Scientist: Which surface does this nanobody cover on its target, a HicB-like antitoxin domain-containing protein from Chloroflexota?

Colleague: It lies across several strands, a neighbouring helix and nearby loops, a mix of acidic and nonpolar patches. All structures and outcomes here are a prediction model's reading of the interface, and none is a laboratory measurement.

Scientist: The target sequence is: MNMFTFTGILIREDQGYSSLCPELDIASVGKTPQEAKAMLLEAAALHLEGAIEDGLPYLRPVPVEADPRITEPDKVTEVFRFKVDVAVHAYA

The starting nanobody is: QVQLVESGGGLVQAGGSLRLSCAASGFTSGIKAMGWYRQAPGKEREFVAAILGFSDRTYYADSVKGRFTISRDNAKNTVYLQMNSLKPEDTAVYYCAVARGGVSFYVGGVDYWGQGTQVTVSS

Computed backbone of the complex, before any changes:
């Protein structure tokens, strides 16, 4: 079992919320906080599966100048932790 | 029913510019991200740029930062890629992409692809 733990950042937008995982440099959006979080988790799972399947690095940490916790803290409404379970299979 | 229509590709000399467009139609649920990927001959398809569905947040591959700009027409499901200071290594087929889950730097996160438009940069 491969459990990955990452950071989610929820950001208020005019039409809803955006979500960012700073360790993976992935992002999504939703009209509610719950949707934005759910979409981020889905994006993270797809990202990890794709990177691992292709033997590519999956970590892409955002630099400080692109981190909303630094650049626009007034828009950050939540910082949370989430886990992704990725099944790994060997193939010939 | 679902369609992604690219336009704007062509031949240009190094240092030149092109603007790509992609119009998305036939989607019944919200689009979370739209973007561009490219594939050069003999290489794997790679991420170029993306924009979130209703945010001004944009994402770029390191190789194009400062040269390419992605934008969105708020009245339409249309995105643009302004490509400036083009180099021969930018030569590729450029694909419009829609992801209903969010931005990903790998092709596995893309739900729908366009047909592609050729960009050729001569030296």
């Amino acid at each position: 079992m491969n459990m990955f733990t990452f950071t989610g950042i929820l950001i208020r937008e005019d039409q809803g919320y955006s979500s960012l995982c700073p360790e993976l440099d992935i992002a999504s959006v939703g009209k509610t906080p719950q949707e934005a979080k759910a979409m981020l988790l889905e994006a993270a799972a797809l990202h990890l599966e794709g990177a691992i399947e292709d033997g590519l690095p999956y970590l892409r940490p955002v630099p400080v100048e692109a981190d909303p916790r630094i650049t626009e803290p007034d828009k950050v409404t939540e910082v949370f932790r989430f886990k992704v379970d990725v099944a790994v299979h060997a193939y010939a | 029913q679902v369609q992604l229509v690219e336009s704007g590709g062509g031949l240009v000399q190094a240092g030149g510019s092109l603007r790509l467009s992609c119009a998305a139609s036939g989607f019944t649920s919200g689009i979370k991200a739209m973007g561009w990927y490219r594939q050069a001959p003999g290489k794997e398809r790679e991420f170029v740029a993306a924009i979130l569905g209703f945010s001004d947040r944009t994402y770029y591959a390191d190789s194009v930062k400062g040269r390419f700009t992605i934008s969105r027409d708020n009245a339409k499901n249309t995105v643009y890629l302004q490509m400036n200071s083009l180099k021969p290594e930018d030569t590729a087929v450029y694909y419009c992409a829609v992801a209903r889950g969010g931005v990903s730097f790998y092709v596995g996160g893309v739900d729908y692809w366009g047909q592609g438009t050729q960009v050729t940069v001569s030296s």

Numbering runs sequentially along each chain, with no antibody scheme. Each mutant is built on the incumbent, the best design so far, and compared with it. What does G to R at position 102, in CDR3, do?

Colleague: The glycine only grazes target A27, S28 and A43. The mutant scores below the incumbent and has no reliable pose. Arginine may be too large for this spot between strand and helix.

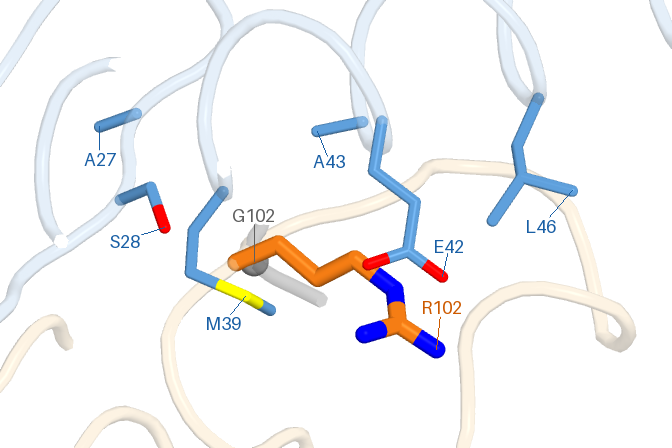
G to R at position 102 near target A27, S28 and A43, with the old side chain gray, the new one orange and target residues blue. The close-ups each come from a single predicted structure, whose polar contacts are dashed; the discussion ignores those that don't recur across predictions.

Scientist: And S to L at position 104?

Colleague: This serine lightly touches target I26 and H47. Leucine scores far below it, and the model cannot place the binder with confidence. Light contact evidently need not mean spare room.

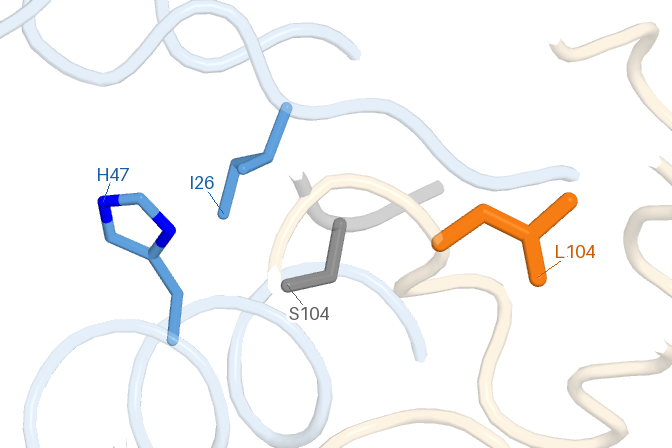
S to L at position 104 beside target I26 and H47, with the mutant laid onto the incumbent's pose.

Scientist: In CDR2, what about S to R at position 55?

Colleague: The serine rests against target E13 and hydrogen-bonds to it. The mutant scores far below the incumbent, again without a trustworthy pose. Arginine might seem a natural partner for glutamate, but binder R57 already pairs with that one, so a second long cation may crowd it.

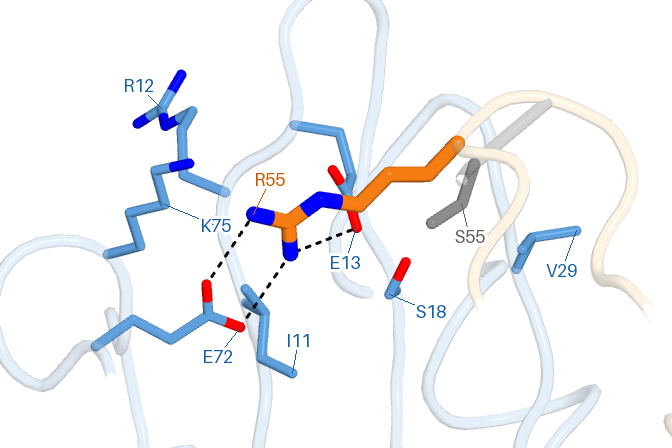
S to R at position 55, with target E13, S18 and V29 among the surrounding residues.

Scientist: How does G to H at position 101 fare?

Colleague: The glycine makes a backbone hydrogen bond to target S28. Histidine scores above it and is carried forward. The backbone bond stays, while the ring lies against target E42, A43 and L46 and hydrogen-bonds to E42. It probably fills vacant space along the helix.

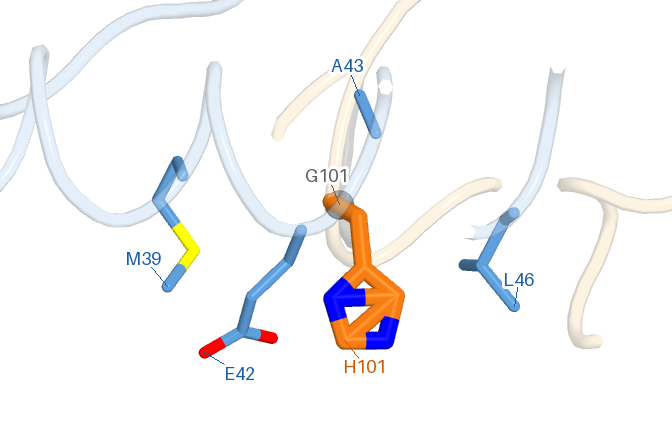
G to H at position 101, facing target E42, A43 and L46.

Scientist: Suppose we combine R to H at position 57 with F to L at position 105.

Colleague: The arginine forms salt bridges with target E13 and E72, hydrogen-bonds to S18 and touches I11, though the target's positive K75 is close. The phenylalanine leans on target R60. The pair scores far below the incumbent, with no dependable pose. Losing the salt bridges is a plausible cause, but the two substitutions cannot be separated here.

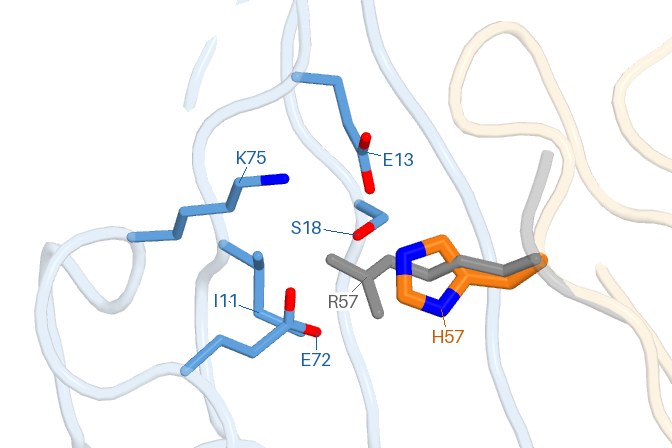
R to H at position 57 near target E13, S18 and E72, with the mutant laid onto the incumbent's pose.

Scientist: What happens with G to H at position 108?

Colleague: That CDR3 glycine just brushes target L46. This mutant scores far above the incumbent and replaces it. The histidine settles against target G50 and hydrogen-bonds to D54. A helical glycine leaves an exposed patch, which likely lets the ring approach and reach the acid.

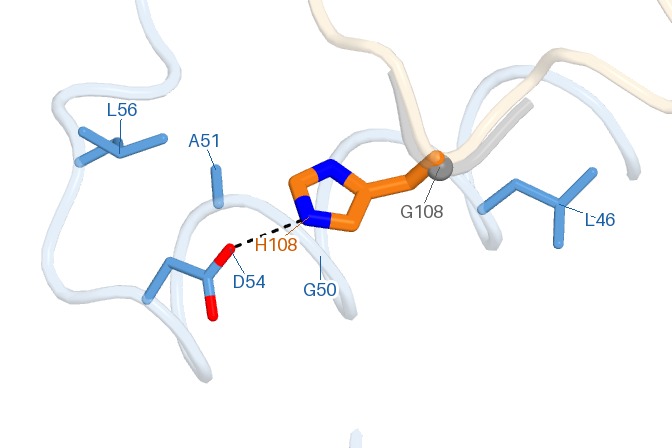
G to H at position 108, alongside target L46, G50 and D54.

Scientist: And S to Y at position 104?

Colleague: In the current incumbent, the serine hydrogen-bonds to target H47. Tyrosine scores far below it. The ring contacts target L46, and the hydrogen bond is gone. Together with the leucine result, this suggests a site for a small polar side chain.

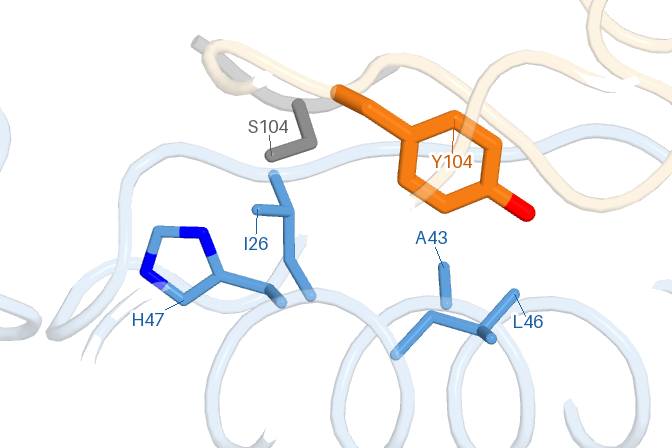
S to Y at position 104, near target L46 and H47.

Scientist: Next door, what about F to Y at position 105?

Colleague: The phenylalanine sits against target D25 and R60. The mutant scores about level with the incumbent, which stays. Tyrosine keeps those contacts, adds target I26 and hydrogen-bonds to the D25 backbone. Meanwhile, binder R57 loses its hold on target I11, E13 and S18, so gains and losses may cancel.

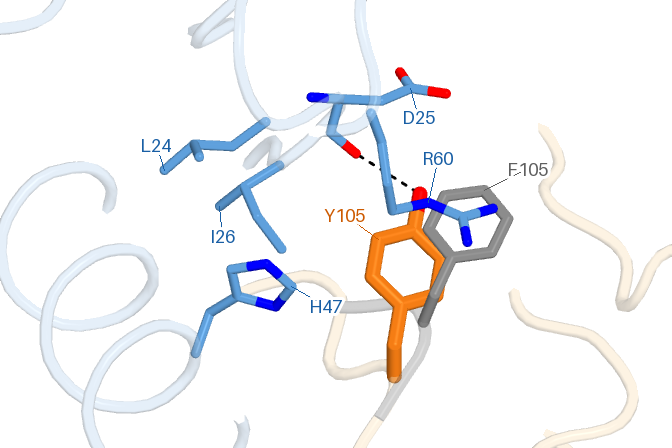
F to Y at position 105, with target D25, I26 and R60.

Scientist: What does Y to D at position 106 do?

Colleague: The tyrosine spreads over target H47, A51, L56 and P57 and hydrogen-bonds to the P57 backbone. Aspartate scores far below it. Only a hydrogen bond to target H47 remains, so this design may depend on the ring's cover of that largely nonpolar patch.

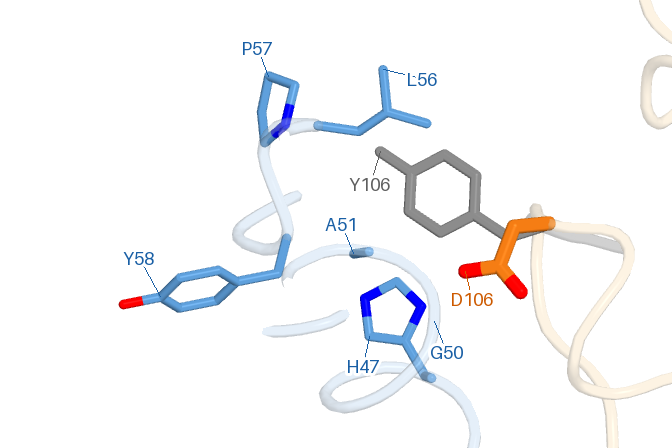
Y to D at position 106, facing target H47, A51, L56 and P57.

Scientist: How about S to I at position 55 together with F to R at position 105?

Colleague: The serine hydrogen-bonds to target E13, and the phenylalanine contacts target D25 and R60. The combination scores above the incumbent, and both substitutions are kept. Isoleucine gives up the hydrogen bond but nestles against target E13, Q15 and V29. Arginine forms a salt bridge with target D25, despite lying beside the like-charged R60. Either the wider packing or the charge pair could help, and neither appears alone.

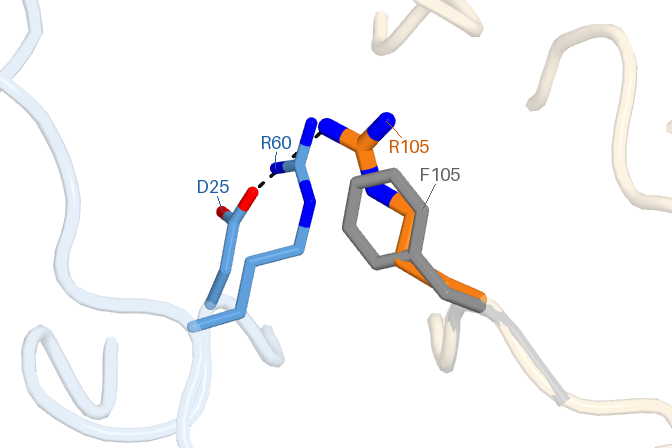
F to R at position 105, beside target D25 and R60.

Scientist: On that design, what about Y to L at position 106?

Colleague: The tyrosine still spans target H47, A51, L56 and P57. Leucine scores about the same, so tyrosine stays. The smaller side chain reaches only target H47 and A51, which suggests that the full ring is dispensable in this background.

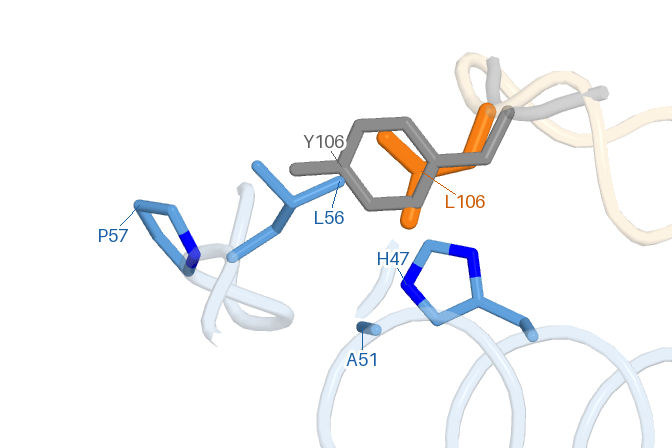
Y to L at position 106, with target H47, A51, L56 and P57.

Scientist: And R to T at position 57?

Colleague: The arginine bridges target E13 and E72 and hydrogen-bonds to S18. With threonine, the mutant scores far below the incumbent. It scarcely reaches target E13, and those polar links vanish. This single substitution supports the inference that the acidic patch needs a long, positive side chain.

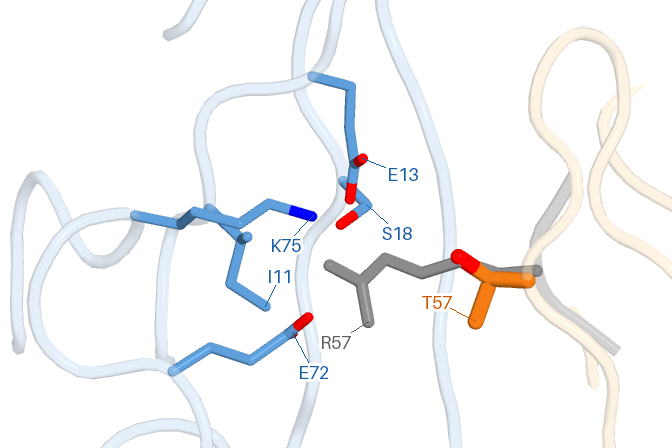
R to T at position 57, among target E13, S18, E72 and K75.

Scientist: What comes of Y to E at position 59?

Colleague: This tyrosine rests on target A27. Glutamate scores far below it. The packing disappears and a negative charge lands near target D25, so repulsion probably compounds the loss.

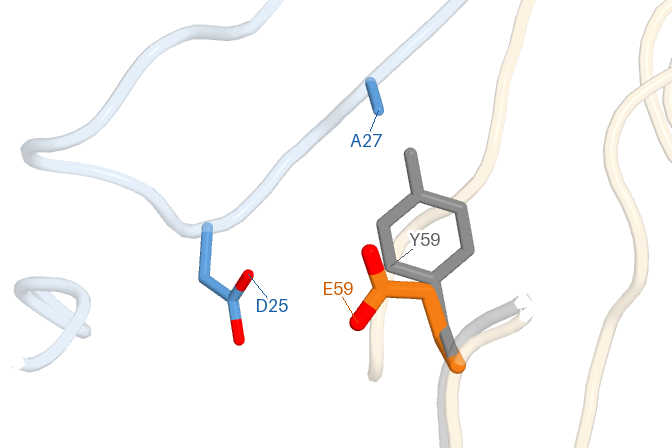
Y to E at position 59, near target D25 and A27.

Scientist: And L to W at position 52?

Colleague: The leucine lies along the strand at target A27, S28 and V29. The mutant scores far below the incumbent. Tryptophan touches the same residues, so its own contacts don't explain the drop. Binder R57 does lose its packing on target E13 and its bond to S18, hinting that the bulk disturbs CDR2.

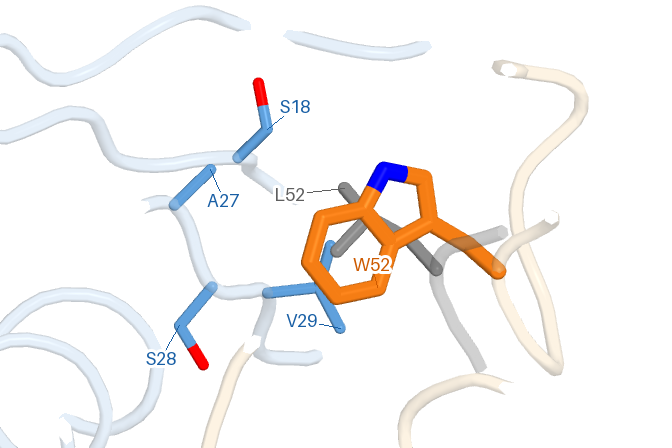
L to W at position 52, over target A27, S28 and V29.

Scientist: What about V to I at position 103 with G to R at position 109?

Colleague: The valine makes a backbone-to-backbone hydrogen bond with target A27, and the glycine skims target L46. Together the substitutions score far below the incumbent. Isoleucine keeps that bond and adds packing on target A27, while arginine contacts target L46 and bonds to its backbone. However, binder S104 loses its bond to target H47. The loop may be strained, though neither substitution can be singled out.

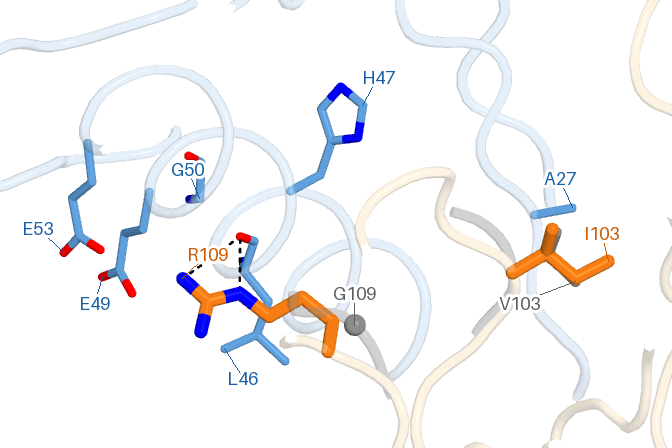
V to I at position 103 and G to R at position 109, with target A27, L46 and H47.

Scientist: How does Y to D at position 106 fare now that the binder carries I55 and R105?

Colleague: The tyrosine covers the same patch, from target H47 to P57. This time aspartate scores on a par with it, and the incumbent remains. Aspartate touches and hydrogen-bonds to target H47. Perhaps the newer residues make the ring less necessary, or binder R105 offsets the added charge, but the contacts don't settle it. The same substitution can fare very differently in different backgrounds.

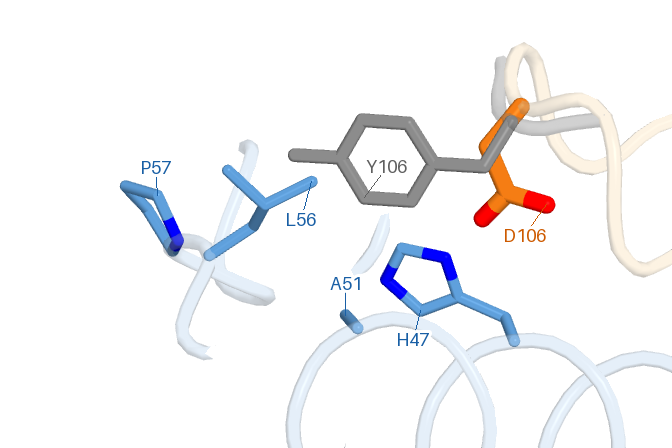
Y to D at position 106 in the binder carrying I55 and R105, with target H47, A51, L56 and P57.

Scientist: Which design is best overall?

Colleague: The one with S to I at position 55, G to H at positions 101 and 108, and F to R at position 105. It scores far above the start, with a confidently predicted interface. Its sequence is: QVQLVESGGGLVQAGGSLRLSCAASGFTSGIKAMGWYRQAPGKEREFVAAILGFIDRTYYADSVKGRFTISRDNAKNTVYLQMNSLKPEDTAVYYCAVARHGVSRYVHGVDYWGQGTQVTVSS

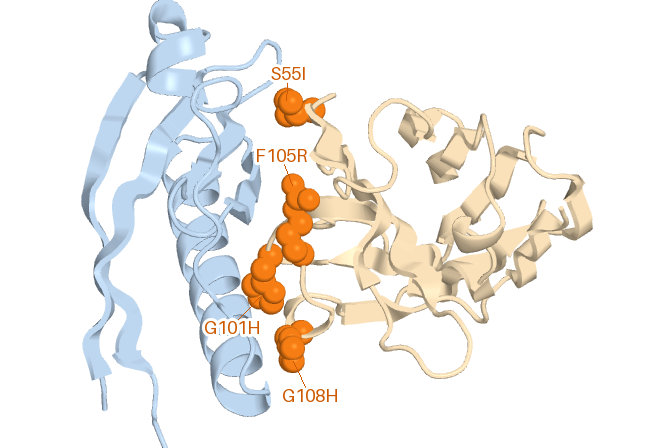
The final complex, with the target pale blue, the binder pale orange and the side chains that differ from the start as orange spheres.

Scientist: So what does this target want from a binder?

Colleague: On the strands, the predictions favor a long cation at binder position 57 for target E13 and E72, a moderate-sized hydrophobe at 52, and tyrosine at 59 over target A27. Backbone bonds from binder 101 and 103 hold CDR3 to the strand. Binder K32 and F54 also contact the target throughout, but are untested.

Along the helix, they favor histidines at binder 101 and 108, reaching target E42 and D54, and a small polar residue at 104 for target H47. Binder I55 and R105 are favored as a pair, and with them present, 106 accepts tyrosine, leucine or aspartate.

They disfavor extra bulk at binder 52, 102 and 104, arginine at 55, a short residue at 57, an acid at 59, and isoleucine at 103 combined with arginine at 109.